User: My target is a bacterial protein containing a polymerase beta nucleotidyltransferase domain, and my binder is an antibody Fv.

Target sequence: MAIEERIRRQIMEIMRKNPEVLRVTLFGSRARGDESARSDIDLAVKAPALSQRKWLELVMSLEQMDTLLPIDVVRWEEAPTDLKSKITQEGKVLYERS

Starting design: VH: QVQLQESGPGLVKPSETLSLTCTVSGFSIRYGIWHWVRQAPGKGLEWLGVISGGGSTLYNTPFTSRLTISVDTSKNQFSLKLSSVTAADTAVYYCARTADAGTLHWGQGTLVTVSS VL: EIVLTQSPDFQSVTPKEKVTITCRASQSVGKDLHWYQQKPDQSPKLLIKHASTLQSGIPSRFSGSGSGTDFTLTINSLEAEDAATYYCQQSNSALYTFGQGTKLEIK

The two are predicted to dock like this:
Amino acid sequence: MAIEERIRRQIMEIMRKNPEVLRVTLFGSRARGDESARSDIDLAVKAPALSQRKWLELVMSLEQMDTLLPIDVVRWEEAPTDLKSKITQEGKVLYERS
Amino acid sequence: QVQLQESGPGLVKPSETLSLTCTVSGFSIRYGIWHWVRQAPGKGLEWLGVISGGGSTLYNTPFTSRLTISVDTSKNQFSLKLSSVTAADTAVYYCARTADAGTLHWGQGTLVTVSS
Amino acid sequence: EIVLTQSPDFQSVTPKEKVTITCRASQSVGKDLHWYQQKPDQSPKLLIKHASTLQSGIPSRFSGSGSGTDFTLTINSLEAEDAATYYCQQSNSALYTFGQGTKLEIK
């Protein structure tokens, strides 16, 4: 883990407003469990149908969450193959649309 | 703590391509939202376009055929290319990062003159 | 595209008087409207963010108000260093836009 519940709730609220988002996966040190209290929150967002404009707006919403921690966002569809493999193997799914 | 510095030629000939680079320090470009804005001498601010660290772009409509913004994460840089320039493209060019509340954190700006 | 129209384009103002600059958006931008000051040969400087929040380090004579489509920047008791050009900017859309600018001069 992880991320505190207050931050998790904000992520969930943003994703409910964005129906084209299919999955949000936590990766990096917080997914591996070797983070510090001040470590970045690294998020991979899968949204193949989201327009570039809506993608930019979504990232801006995530960066404006009520937290002092840096939020680092990568679009799954733009991620390099080796990063996708790493996220798949060690990531923790925070949100997934059924 | 984030610093942005524009670099590139100050003089470009008409019909050629204007090319600028913004070097970012103090923040990983992979995770930001990066803008180019310009200002012709004595004129207002004109937003040109934006790129995410992953390469998603949005360009201001008049520039869609001439403008390319790209990112190089290995150098922590993003760049602007504007093709087929004329004297009307003479301006101070600013790079900027999206900051708190959707405001902009600006670089220092660099003047590019288009002249024979 | 969200068009921002500022008024007036130019204003010549006596020191210590109140100055009001308006910005009207072609569609609602909520509170996603920001104000910048720009002096010659300088980058724009953020004054007001999110319609009404004063940026740290900016004198309290500057204030902002409004939401939706109509926004106001107010300078109470204008000072000589306030001679500059002022811009509004919206971020309601990822396609950012600026107002055309308002130039203030001191009489």
């Amino acid at each position: 883990m992880a991320i505190e519940e207050r931050i998790r709730r904000q992520i969930m609220e943003i994703m409910r407003k964005n129906p084209e988002v299919l999955r949000v996966t936590l990766f990096g040190s917080r997914a591996r469990g070797d983070e510090s209290a001040r470590s970045d929150i690294d998020l991979a967002v899968k949204a193949p149908a989201l327009s570039q404009r809506k993608w930019l707006e979504l990232v801006m919403s995530l960066e404006q969450m009520d937290t002092l921690l840096p939020i680092d966002v990568v679009r799954w569809e733009e991620a390099p193959t080796d990063l996708k493999s790493k996220i798949t193997q060690e990531g923790k799914v925070l949100y997934e649309r059924s | 703590q984030v610093q942005l510095q524009e670099s590139g030629p100050g003089l470009v000939k008409p019909s050629e391509t204007l090319s600028l680079t913004c070097t970012v320090s103090g923040f990983s470009i992979r995770y930001g939202i990066w803008h180019w804005v310009r200002q012709a001498p004595g004129k207002g601010l004109e937003w040109l376009g934006v790129i995410s660290g992953g390469g998603s772009t949005l360009y201001n409509t008049p520039f869609t055929s001439r403008l390319t913004i790209s990112v190089d994460t290995s150098k922590n840089q993003f760049s602007l290319k504007l093709s087929s320039v004329t004297a009307a493209d003479t301006a101070v060019y600013y790079c900027a990062r999206t900051a708190d509340a959707g405001t902009l954190h600006w670089g220092q700006g660099t003047l590019v003159t288009v002249s024979s | 595209e969200i068009v921002l129209t500022q008024s007036p384009d130019f204003q010549s103002v006596t020191p210590k008087e109140k100055v009001t600059i308006t910005c009207r958006a072609s569609q609602s931008v909520g509170k996603d409207l920001h104000w910048y000051q720009q002096k010659p040969d300088q980058s724009p400087k953020l004054l007001i963010k999110h319609a009404s929040t004063l940026q740290s380090g900016i004198p309290s004579r500057f204030s902002g108000s409004g939401s939706g489509t109509d926004f106001t920047l107010t300078i109470n008791s204008l000072e000589a260093e306030d001679a500059a050009t002022y811009y509004c900017q919206q971020s309601n859309s990822a396609l950012y836009t600026f107002g055309q600018g308002t130039k203030l001069e001191i009489k």

What is the site like?

Model: It includes a helical stretch from Q52 to Q64, a loop from M65 to L68 and a strand from D72 to R75. All structures and outcomes here are computed, with nothing measured experimentally.

Numbering is sequential along each chain. Binder residues carry VH or VL, and the rest are the target's. Each variant is compared with the reference, the best design so far.

User: What does VL S93W do?

Model: The original serine in CDR-L3 hydrogen-bonds to R53. With tryptophan, the variant ranks far lower and cannot be placed reliably on the target. The large ring probably does not fit where a small polar group served.

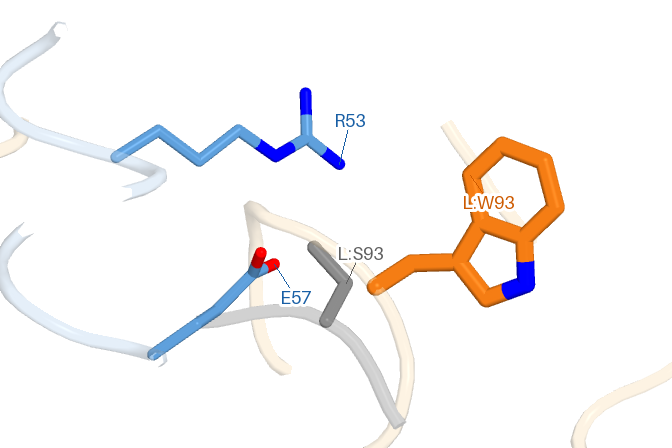
VL S93W overlaid on the reference pose near R53 and E57, with the old side chain gray, the new one orange and target residues blue. These views use one predicted model apiece and draw its polar contacts as dashes; a bond that most other predictions lack is treated as absent in the text.

User: And VH G54R?

Model: This CDR-H2 glycine only grazes E78. The mutation ranks far lower, leaving the binding pose uncertain. Although arginine could pair with glutamate, the loop may need glycine's compactness or backbone freedom.

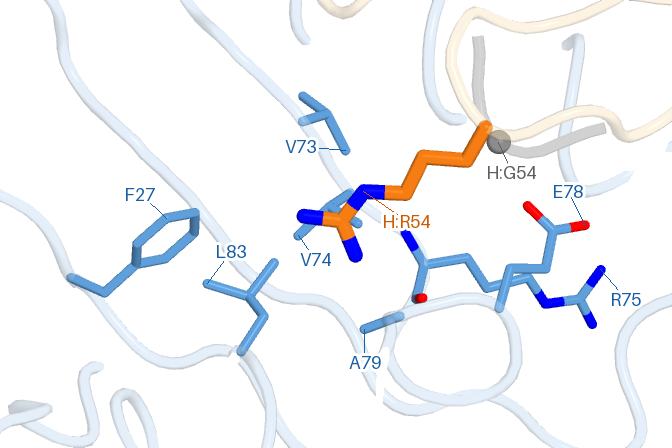
VH G54R overlaid on the reference pose, with target residues including R75 and E78.

User: What about VH D100S together with VL D32Y?

Model: Neither aspartate keeps a steady contact with the target. The pair ranks higher and becomes the reference. VL Y32 rests against Q64, while VL S91 gains a hydrogen bond to Q64 and VL L95 meets R53. VH S100 remains without a steady partner. The tyrosine's broad ring may help, as may shedding negative charge near an acidic surface, but neither mutation can be credited alone.

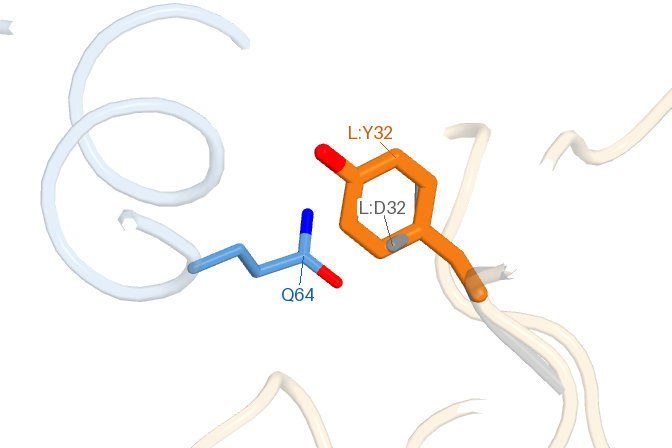
VL D32Y beside Q64, with the old binder overlaid on the new pose.

User: How does VL S91L fare?

Model: The serine hydrogen-bonds to Q64 through both backbone and side chain. Leucine ranks lower. It keeps the backbone bond but replaces the other with packing. Contacts appear elsewhere with E63 and L68, while others with E78 and R53 disappear. A small residue may suit this spot better.

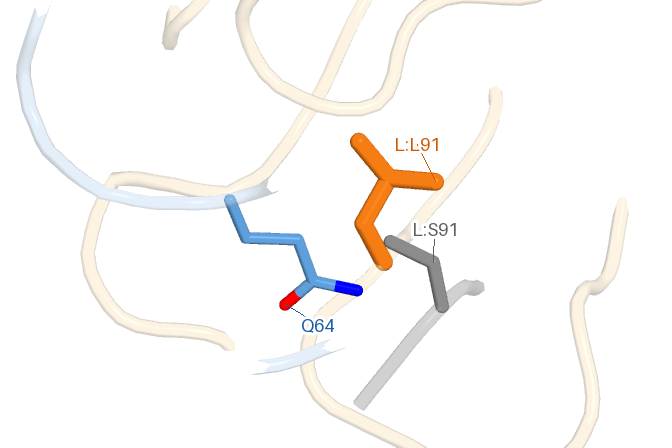
VL S91L beside Q64.

User: What happens with VH A101Y?

Model: This CDR-H3 alanine just brushes E63 and Q64. The variant ranks higher and is carried forward. Tyrosine lies along D66, T67 and L68 and hydrogen-bonds to D66, so reaching this loop probably explains the gain.

The interface also shifts. VH V50 meets M60, VH L58 takes over from VL L95 against R53, and VL Y32 bonds to the Q64 backbone. The side-chain bonds from VH S56 to E78 and VL S91 to Q64 are lost.

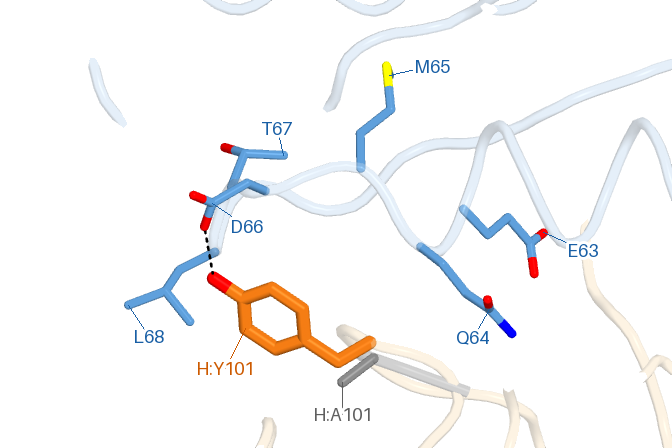
VH A101Y with target residues E63 through L68.

User: And VH Y101L at the same position?

Model: This replaces the tyrosine spanning D66 to L68, and it ranks far lower. Leucine touches only L68 and cannot form the side-chain hydrogen bond. Hydrophobic bulk alone seems a poor substitute for a long, flat ring with a polar tip.

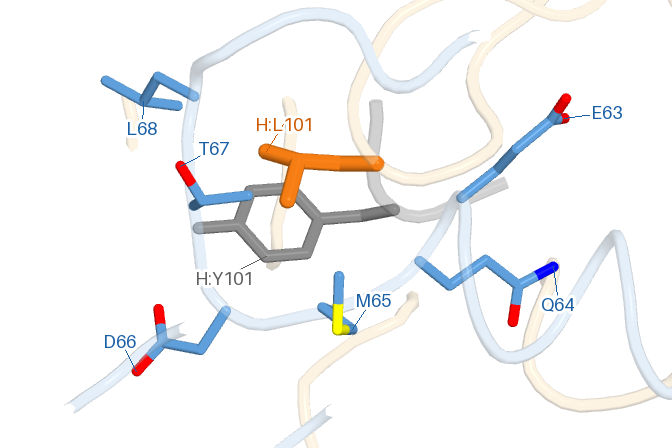
VH Y101L with target residues E63 through L68.

User: What does VH I33V change?

Model: The CDR-H1 isoleucine sits against V59. Valine ranks higher, giving a new reference. It touches both V59 and M60, VH G32 forms a backbone-to-backbone hydrogen bond with V73, and VH T98 meets E63, though VH Y31 leaves L83. Removing one carbon plausibly lets the loop settle closer to both helix and strand.

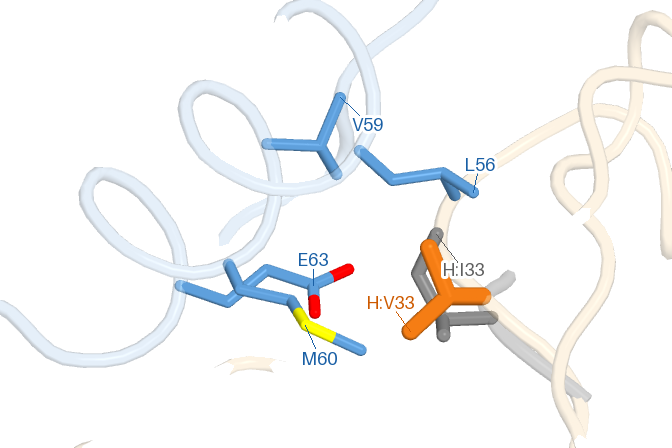
VH I33V among L56, V59, M60 and E63.

User: How about VH G55R?

Model: The glycine makes only glancing contact with Q52. Arginine ranks far lower and engages Q52 no better. VH Y31 regains L83, but the backbone bonds from VH G32 to V73 and VH T57 to Q52 vanish, along with the VH V33 contact with M60. Losing glycine may reshape CDR-H2 and displace its neighbours.

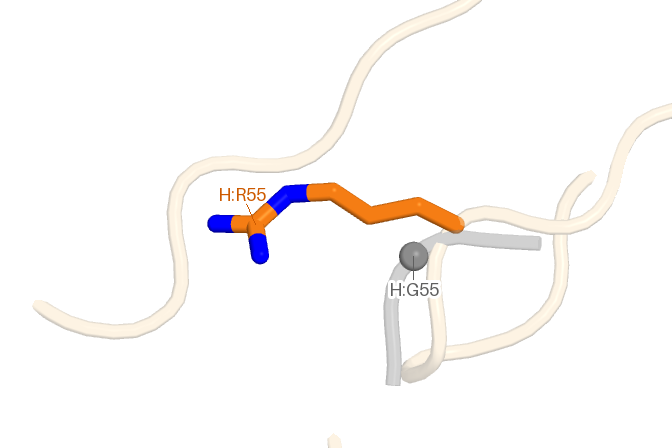
VH G55R, with no target residue near enough to draw.

User: And VH S56D?

Model: Here serine nestles against Q52 and L56. The variant ranks far lower. Aspartate touches Q52 and W55 but brings its negative charge close to E78, and the backbone bonds to V73 and Q52 are again lost. Charge repulsion is a likely contributor.

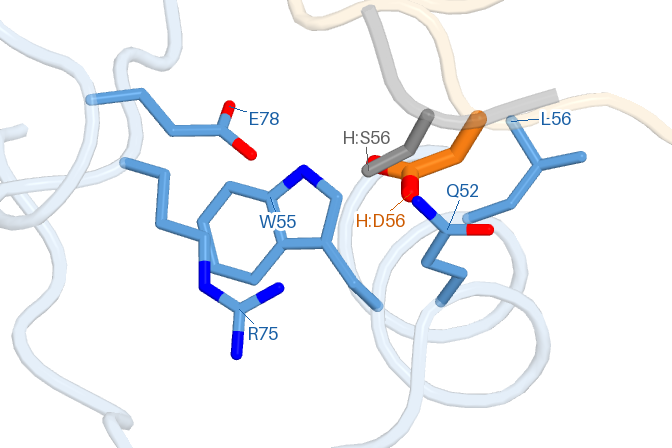
VH S56D with Q52, W55, L56, R75 and E78.

User: What comes of VH R30K?

Model: The arginine lies against V74 and P80. Despite keeping the charge, lysine ranks far lower. It finds no lasting contact, and the surrounding loop loosens: VH F27 loses D72, VH G32 loses V73 and VH V33 loses V59. VL A94 does gain E57. The wider disturbance of CDR-H1 may be the main cost.

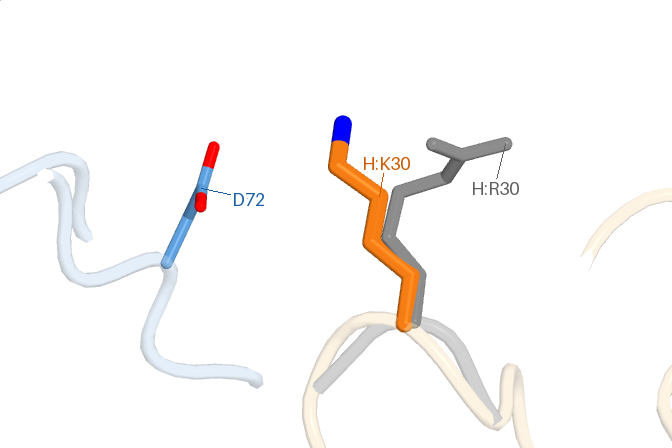
VH R30K with D72, the old binder overlaid on the new pose.

User: What about VH S56F?

Model: The reference still has serine against Q52 and L56. Phenylalanine ranks far lower, and no dependable pose emerges. Taken with the aspartate result, this suggests a position suited to something small and uncharged.

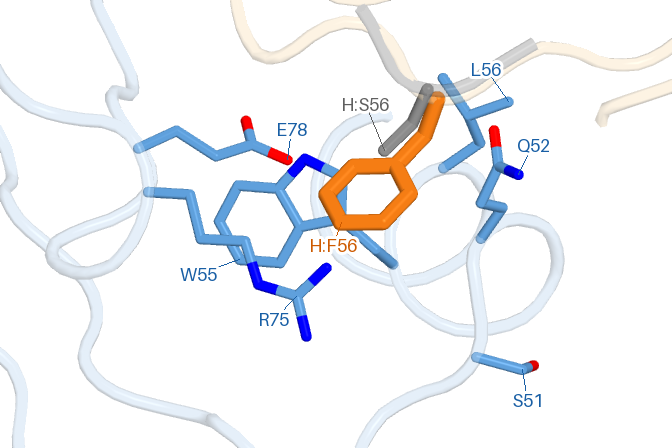
VH S56F overlaid on the reference pose, with target residues including Q52, W55 and L56.

User: How does VH Y31W compare?

Model: Tyrosine covers D72 and V74 on the strand. The mutation ranks far lower. Tryptophan contacts V74 and L83 instead, while VH G32 loses its bond to V73 and VH V33 leaves V59 and M60. Contacts gained elsewhere with Q52 and R53 do not compensate. The bigger ring probably pushes CDR-H1 out of position.

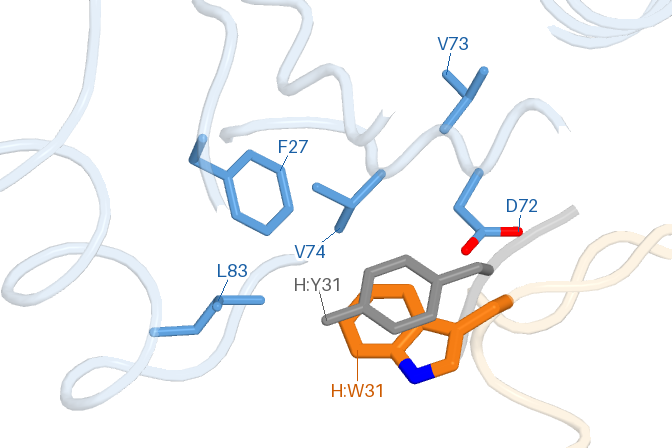
VH Y31W with the target's F27, D72, V73, V74 and L83.

User: And VL S91H?

Model: This serine now bonds to Q64 only through its backbone. Histidine ranks lower. It touches M60 and makes a side-chain hydrogen bond to Q64, but VH R30 loses P80 and VH L58 loses R53. As with leucine, added bulk may buy local contact at the expense of fit elsewhere.

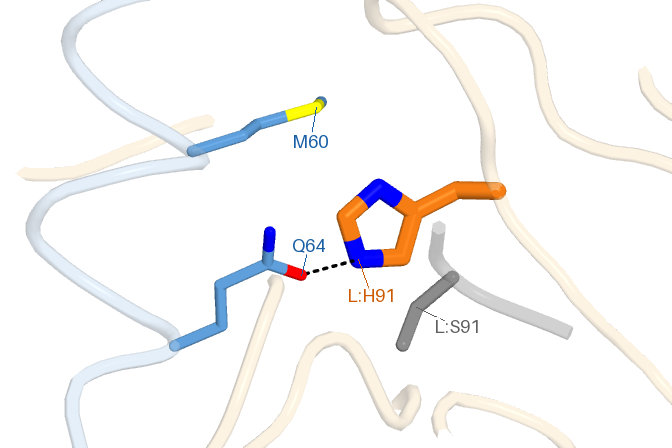
VL S91H beside M60 and Q64.

User: What does VH G102S do?

Model: The CDR-H3 glycine skims Q64. With serine, the design ranks far lower. The new residue packs against Q64 and hydrogen-bonds to it, and VH Y101 gains a backbone bond with E63. However, VH Y101 loses L68, VH V33 loses M60 and VH G32 loses V73. Making room for a side chain seems to unsettle more valuable contacts.

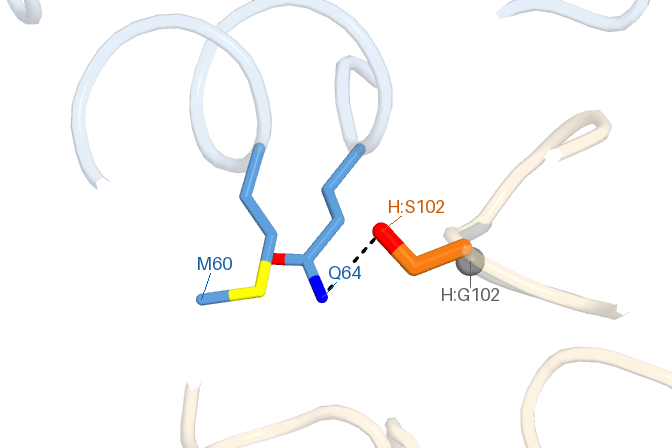
VH G102S beside M60 and Q64.

User: What happens with VH R30S?

Model: This removes the arginine resting on V74 and P80. The variant ranks higher and becomes the reference. Serine only brushes V73, V74 and P80, so the contacts do not explain the gain. Unlike lysine, it leaves the neighbouring interactions intact, which may matter more than this residue's own packing.

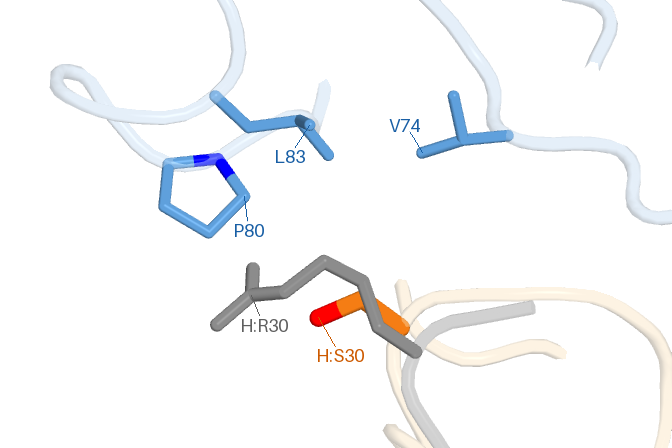
VH R30S with V74, P80 and L83.

User: And VH L58I?

Model: The CDR-H2 leucine leans on R53. Isoleucine ranks about level, so the reference keeps leucine. The new side chain adds L56, which VH V33 also reaches, while M60 trades VH V33 and VH V50 for VL Y96. These exchanges appear to cancel out.

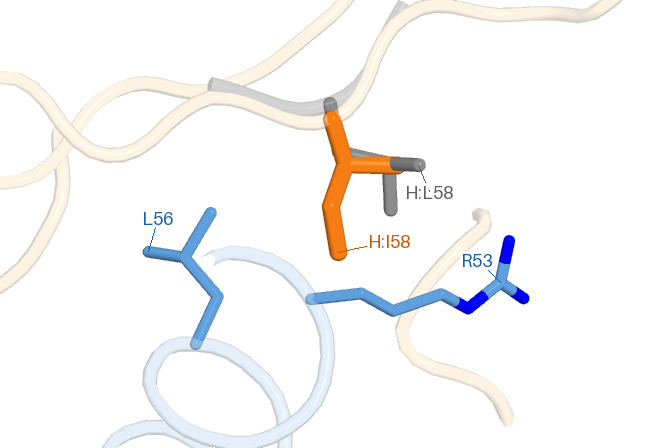
VH L58I beside R53 and L56.

User: Which design is best overall?

Model: The one combining VH R30S, VH I33V, VH D100S, VH A101Y and VL D32Y. It ranks far higher than the start, and its interface is predicted with confidence.

Final design: VH: QVQLQESGPGLVKPSETLSLTCTVSGFSISYGVWHWVRQAPGKGLEWLGVISGGGSTLYNTPFTSRLTISVDTSKNQFSLKLSSVTAADTAVYYCARTASYGTLHWGQGTLVTVSS VL: EIVLTQSPDFQSVTPKEKVTITCRASQSVGKYLHWYQQKPDQSPKLLIKHASTLQSGIPSRFSGSGSGTDFTLTINSLEAEDAATYYCQQSNSALYTFGQGTKLEIK

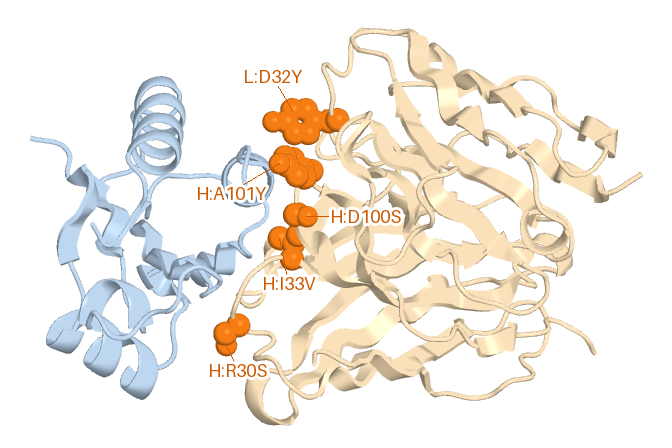
The final complex, with the target pale blue, the binder pale orange and side chains that differ from the start as orange spheres.

User: So what does this target want from a binder?

Model: The predictions favor a close fit across strand, helix and loop. At the strand, the aromatic VH F27 and VH Y31 provide packing, VH R97 forms a salt bridge with D72, and VH G32 bonds backbone to backbone with V73. That bond disappears in many variants that rank far lower. Nearby, VH position 30 does better with serine than with arginine or lysine.

On the helix, they favor modest hydrophobic residues, VH V33 and VH V50, over the patch of L56, V59 and M60. Around it, VH S56 and VH T57 meet Q52, VH L58 meets R53 and VH T98 meets E63. Tyrosines suit the more polar end, with VL Y32 at Q64 and VH Y101 at the loop's D66 and T67, each offering both packing and hydrogen bonding.

They disfavor negative charge near E78, tryptophan at VH Y31, bulk at VH S56, VL S91 or VL S93, and the replacements tried for VH G54, VH G55 and VH G102. A new local contact is worth judging by what it displaces elsewhere.